# Binding an acidic surface on a Nocardia DMP19-domain protein

Aspartates mixed with aromatic and aliphatic side chains pose a chemical problem: a binder must cover the nonpolar patches without stripping water from carboxylates and leaving them unpartnered. The target here, a DNA mimic protein DMP19 C-terminal domain-containing protein from Nocardia, presented such a surface to a 72-residue minibinder. All structures and binding effects were computed rather than measured, so they may be mistaken.

Target sequence: MDYRFPAHTRPALTKALAETDSIHDAADTVFWSNPATDDLHRLGIGAFGHLPPAFSHLLALSSLHTSVLDAGFSSYLKTRRSELPWATRGLRAAGMPQLAAAAIIAARDASPSSPHDDLDRFWEDEHRTLATPDQIRRPTGDRAEDPDEIYDINEPPDFEQRVLDYIRAHIDDFVRES

Starting binder, the first lead: RKFYFPDKDGNLTPIADRFSEKLKELILKLVEKRLKELDESGEESERVRREGGLIYFYFPALFTNIVIEEEE

Computed backbone of the complex, before any changes:
Amino acid sequence: MDYRFPAHTRPALTKALAETDSIHDAADTVFWSNPATDDLHRLGIGAFGHLPPAFSHLLALSSLHTSVLDAGFSSYLKTRRSELPWATRGLRAAGMPQLAAAAIIAARDASPSSPHDDLDRFWEDEHRTLATPDQIRRPTGDRAEDPDEIYDINEPPDFEQRVLDYIRAHIDDFVRES
Amino acid sequence: RKFYFPDKDGNLTPIADRFSEKLKELILKLVEKRLKELDESGEESERVRREGGLIYFYFPALFTNIVIEEEE
């Protein structure tokens, strides 16, 4: 099913993004406002590398936050693990390097015995520059190694505001060319 | 109105039974906003699939449809 709003202009998109307090509303608005969404609808979220950076980061972070709201970061790792490289780059771009590090560490610890090929290449090539153990807070108690707890204790209370500030600063990534 | 999640076979589950309370609240807020915008614009009726008294609304942030049953 395809969705498209009326012809886009920079002022109208800027206004819509400025008026929202939800990254999911922002992602939905951008998705429907951009002519590439027909291809994204067919390609799914695996098309991240074909989008401008802030666009792909917004979609990856909306996907991450949706999963966390629904059933925690462990659910994200079970169903959307391949999105983690884009989500962690988006977290860093939005000013959340501590959460990005926590997500990487939690993902690495959660699957030491069952790696995926694409996640293994991410871990070999990129993760060392993005995450060290001293960057994150550690949960205590009997759930201290739970990916949900590691993620939750490092998530800032202004997560959505940080993402929204980032995408507003990069509105050109979303504007349709005439 | 009633709101459903369609599984891969097309079976409809109430969103309250599929999604957490926090996510259900988000879904309801966004779907109502989009339906209001579509009504006010007069556009996009062809982009929302209507079938058998149901409205299929694609929700990009979840990569899924939300199905809406309207009462007569």

Residues below belong to the binder unless marked as the target's.

## The charged contacts and neighboring loops

Round 1 tried F19Y/K22T/R47Q. F19 had grazed target D70, K22 had rested against target L69, and R47 had formed a salt bridge with target D38. Predicted affinity fell sharply. The variant could not be placed reliably on the target, so the responsible edit remained unknown.

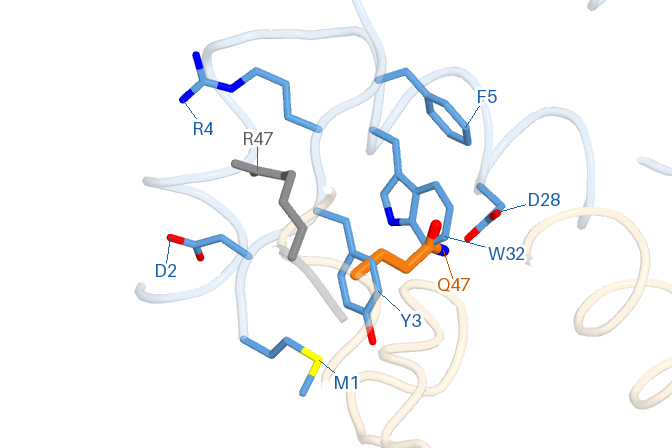
R47Q overlaid on the earlier pose, with the old side chain gray, the new one orange and target residues, including Y3, D28 and W32, blue. Each close-up shows one of several predicted models, with close polar atoms joined by dashes; the text counts only contacts that most of the models share.

In round 2, R18N/L30N replaced an arginine paired with target D70 and a leucine lying against target H24 and D25. The calculation strongly disfavored the pair. No dependable pose emerged, perhaps because asparagine supplied neither the charge nor the nonpolar surface of the originals.

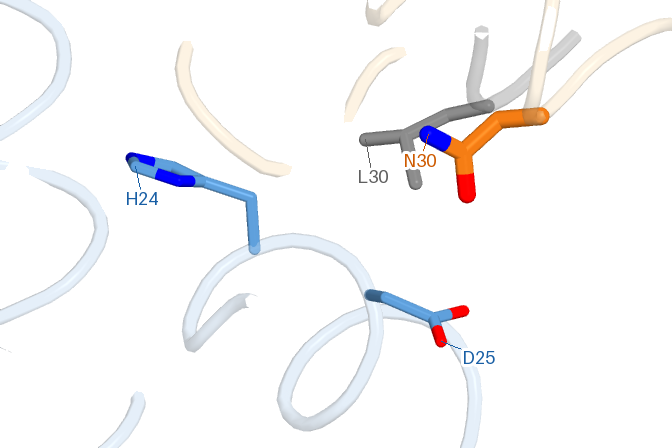
L30N overlaid on the earlier pose beside target H24 and D25.

Round 3 introduced E43I/R47M/L62S. E43 had lacked a steady partner, R47 had paired with target D38, and L62 had brushed target T66 and R80. The modelled interface deteriorated, and the starting design remained the current lead. In a shifted pose, M47 met target W32 and the S62 backbone hydrogen-bonded to target R80. These gains may not have repaid the lost salt bridge and the contacts that S20, L30 and R34 gave up.

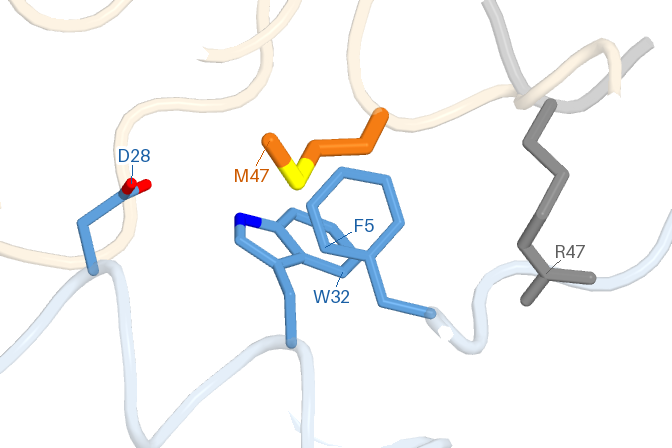
R47M near target F5, D28 and W32, with the old binder laid onto the new pose.

Round 4 tested E46Y/R47Q/F57Y. E46 had made no steady contact, R47 had bridged to target D38, and F57 had leaned on target W32. Predicted affinity rose, and this variant became the current lead. The binder shifted, and both Q47 and Y57 hydrogen-bonded to target D28, while Y46 found no steady partner. F59 reached target H24, and R18 lost its bridge to target D70. Neutral donors plausibly suited a partly covered carboxylate, although no single edit could be credited.

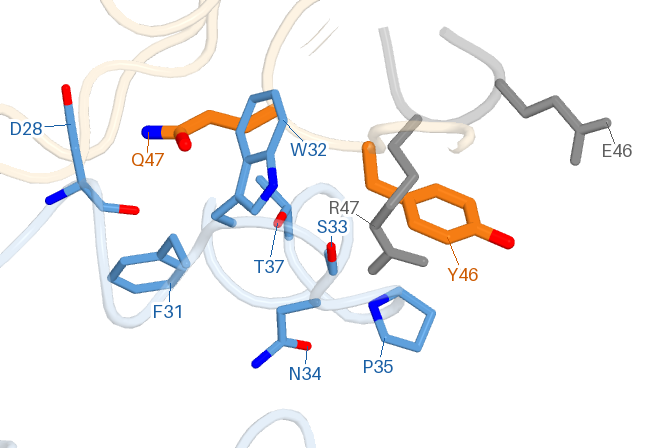
R47Q and E46Y near target D28, F31 and W32, with the old binder laid onto the new pose.

## Strands 4 and 5 and the loop between them

The edits in round 5 were F63Q/N65S. F63 had nestled against target G44, F48 and L59, while N65 had only skimmed target H41. Together they were predicted to be very harmful, and no reliable pose was found. Placing a polar amide where a ring had met a hydrophobic patch was the likelier cause.

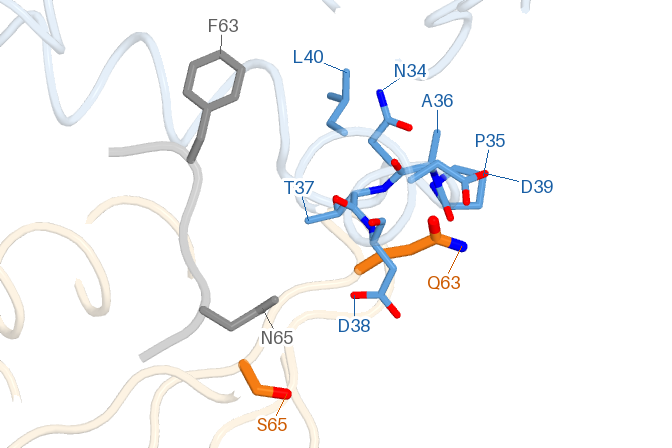
F63Q/N65S overlaid on the earlier pose near target N34 through L40.

Round 6 made L38M/Y58M/A61Q. L38 had brushed target W32, and Y58 had covered target F31 and H41. A61 had sat against target S62, its backbone hydrogen-bonded to target S63. Predicted affinity decreased. M58 touched target W32 and Q61 bonded to the backbone of target H24, but F59 and F63 lost contact with target H24 and L59, respectively. Removing a ring or enlarging the alanine may have unsettled the neighboring packing.

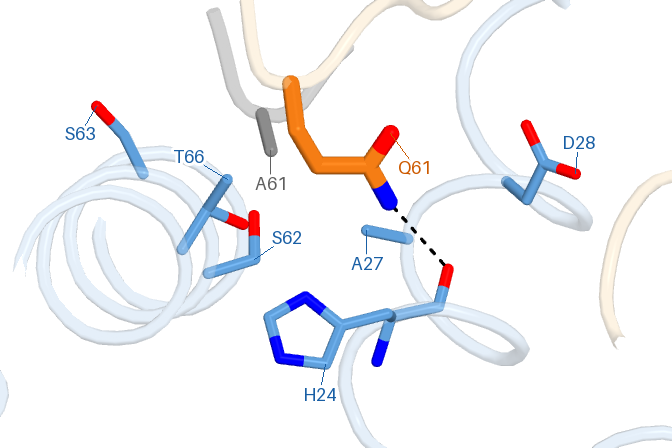
A61Q among target H24, A27, S62 and S63.

## The loop around position 46 and the helices

Round 7 applied E44S/E70L to loop glutamates that had no steady target contact. The calculation favored the variant, which became the current lead. Neither new residue held a contact either, but Y46 now met target Y3, and Q47 and Y58 hydrogen-bonded to target W32 and H41, respectively, while S20 and F63 gave up some contact. Reduced negative charge may have eased the approach to an acidic surface.

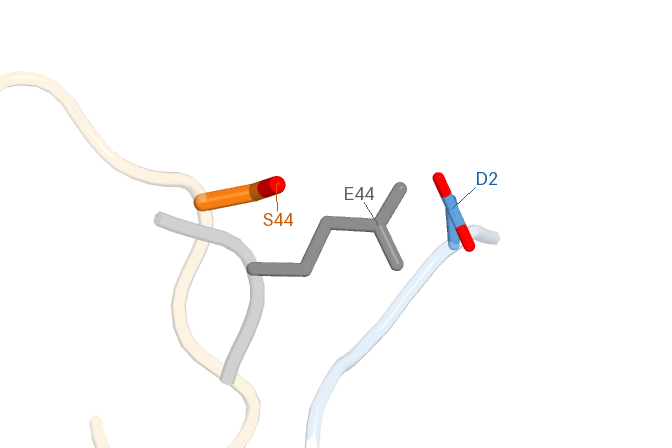
E44S with target D2.

In round 8, L23M/L26G/Y46Q changed residues that had all lain against the target: L23 on its T66 and D70, L26 on its H24, and Y46 on its M1 and Y3. Predicted affinity fell steeply, and the variant had no trustworthy pose. Glycine both removes a side chain and destabilizes helices, which made L26G a plausible contributor.

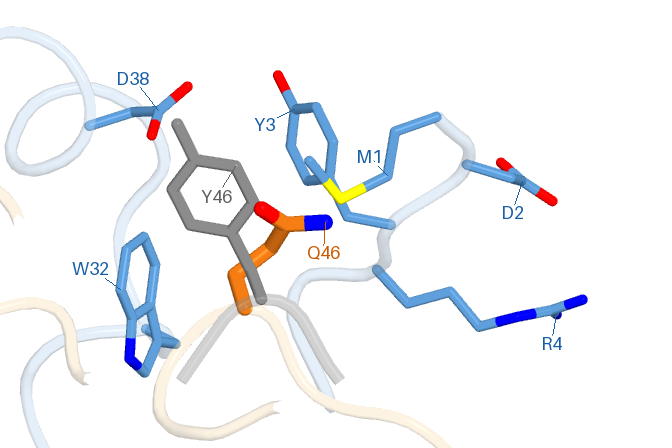
Y46Q overlaid on the earlier pose near target M1, Y3 and W32.

Round 9 combined L26Q/Y46E/L62D. L26 had touched target H24, Y46 target M1 and Y3, and L62 target T66. The modelled interface deteriorated greatly. Q26 hydrogen-bonded to target H24 and D62 formed a salt bridge with target R80, but E46 sat near the like charge of target D2. Repulsion and lost nonpolar packing probably outweighed the new polar bonds.

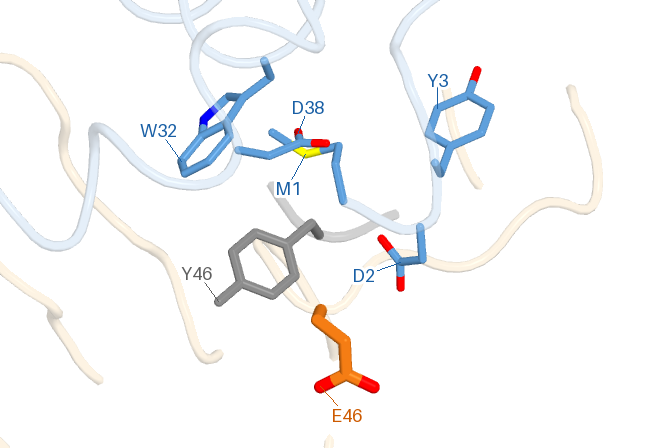
Y46E near target M1, D2 and Y3.

## Helix 1 and the surrounding strands

Round 10 paired R18N/L54K. By then R18 only grazed target D70, and L54 had no steady target partner. The pair was strongly disfavored by the calculation and yielded no reliable pose. Interface contacts did not explain this; lysine may have disturbed the binder's own fold at strand 4.

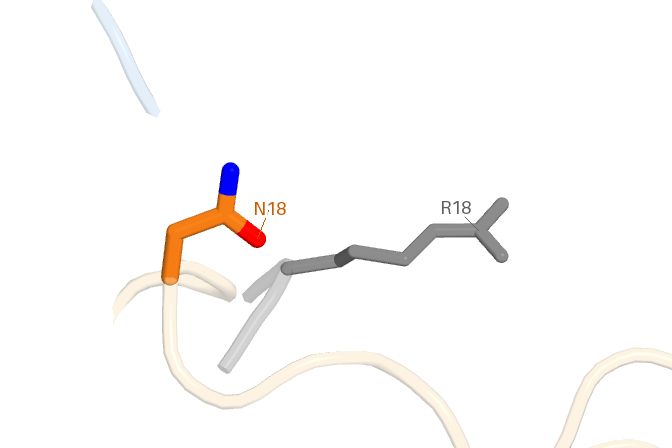
R18N overlaid on the earlier pose, with no target residue near enough to draw.

Round 11 tried P6Q/I15E/R18N. P6 and I15 had made no steady target contact, and R18 had brushed target D70. Predicted affinity increased, making this the current lead. N18 still brushed that aspartate and the other positions stayed unengaged, so contacts offered no explanation. Because R18N was tolerated here, suspicion for round 10 moved toward L54K.

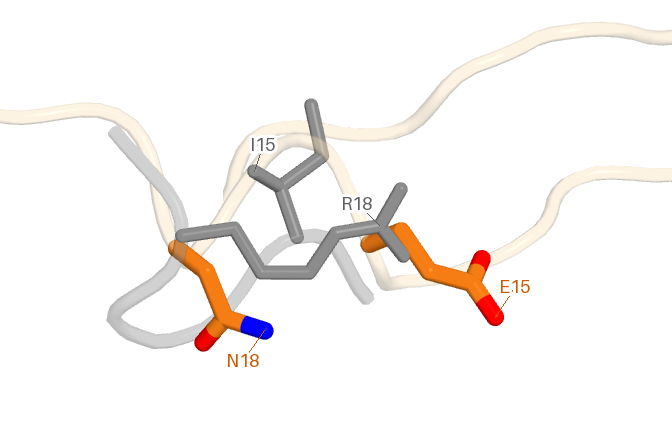
R18N and I15E, with no target residue near enough to draw.

## The contact loops and helix 2

In round 12, Y46E/L62F replaced a tyrosine resting on target Y3 and W32 and a leucine against target T66. The edits were predicted to be very harmful. F62 touched target T66 and R80, but E46 had no steady partner, and R34, F59 and A61 each lost packing. The missing tyrosine ring, the added charge or the bulk at 62 could each have contributed.

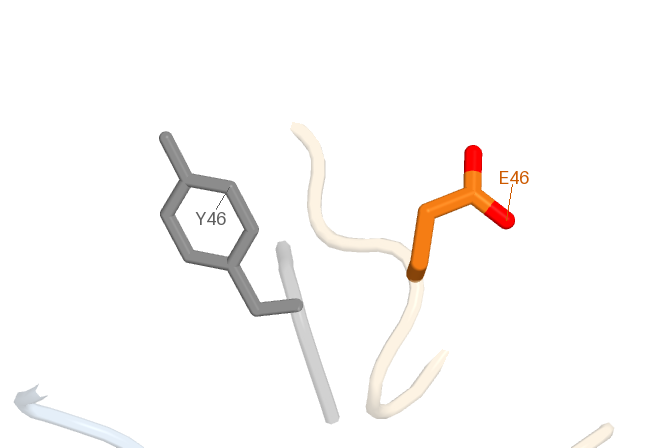
Y46E, with the old binder laid onto the new pose and no target residue near enough to draw.

Round 13 introduced Q47I/A61F. Q47 had lain against target D28 and W32, and A61 against target S62. Predicted affinity decreased sharply. I47 reached target Y3, F5 and W32, and F61 spread over target H24, A27 and S62. However, Y57 and P60 lost their packing against target D28, as did F59 against target H24. The new nonpolar contacts apparently came at the expense of more useful ones.

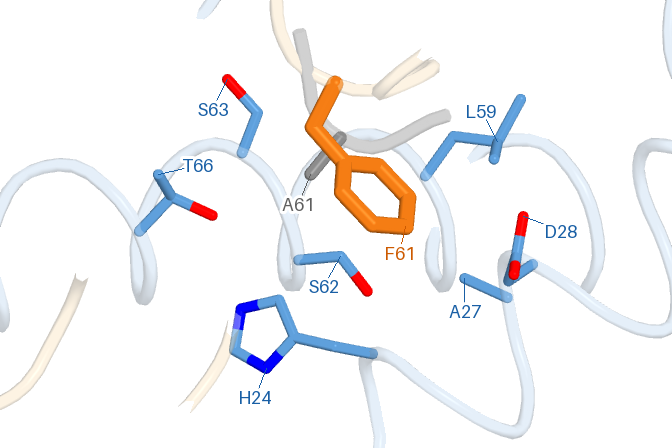
A61F among target H24, A27, S62 and T66.

Round 14 tested F19L/R34L/Y46T. F19 had skimmed target D70, R34 had formed salt bridges with target D25 and D28, and Y46 had covered target Y3 and W32. The calculation disfavored this set. All the new side chains made only glancing contacts, suggesting a cost from lost charge pairing, lost aromatic packing or both.

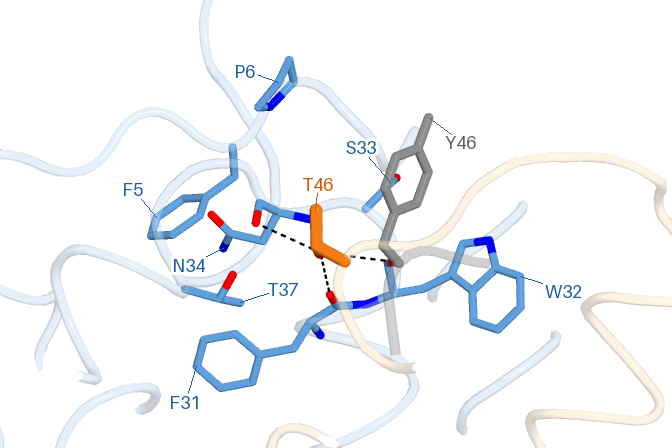
Y46T near target F5, F31 and W32.

Round 15 made L23A/L26Y/L62K, where the leucines had touched target T66 and D70, target H24, and target T66, respectively. Predicted affinity fell a long way, and the binder could not be placed with confidence. Shrinking, enlarging and charging these side chains at once probably spoiled their fit.

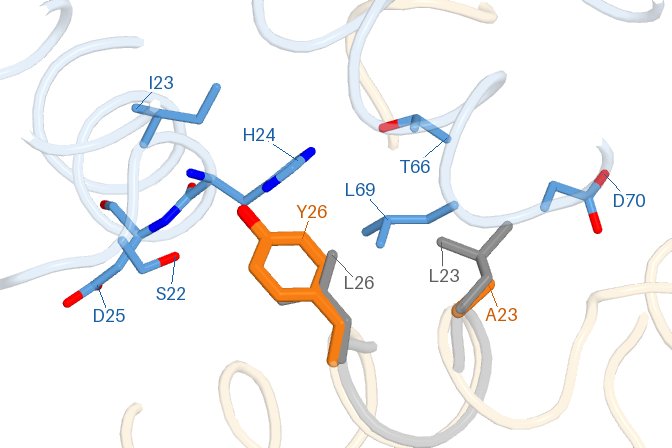
L26Y and L23A overlaid on the earlier pose near target H24, T66 and D70.

## The interface as a whole

The best design was the lead from round 11, carrying P6Q/I15E/R18N/E44S/E46Y/R47Q/F57Y/E70L from rounds 4, 7 and 11. The calculation strongly favored it over the start and modelled its interface confidently.

Final binder: RKFYFQDKDGNLTPEADNFSEKLKELILKLVEKRLKELDESGESSYQVRREGGLIYYYFPALFTNIVIELEE

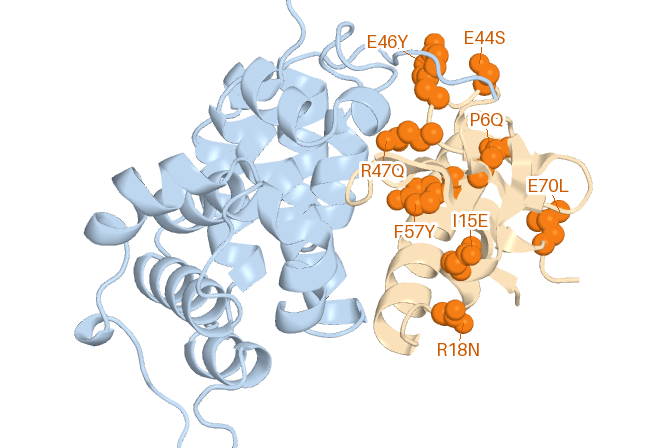
The whole final complex, with the target pale blue, the binder pale orange and side chains that differ from the start as orange spheres.

The predictions favored a binder that partnered the target's aspartates: positive K33 and R34 at target D25, R34 and the hydrogen-bonding Y57 at target D28, with neutral Q47 alongside, and the S20 backbone at target D70. Around these, they favored aromatic rings, with Y46 on target Y3 and W32, Y58 on target F31 and W32, F59 on target H24 and T66, and F63 on target L40 and F48. Leucines at 23, 26, 30 and 62 and the compact P60 and A61 completed the packing.

Because edits always came in groups, these preferences remained inferences. The predictions argued against glutamate at 46, bulky residues at 61, polar replacements for L54, F63 or the contacting leucines, and removal of the charge at 34. New contacts at an edited position did not by themselves raise predicted affinity, and had to be weighed against what the neighbors lost.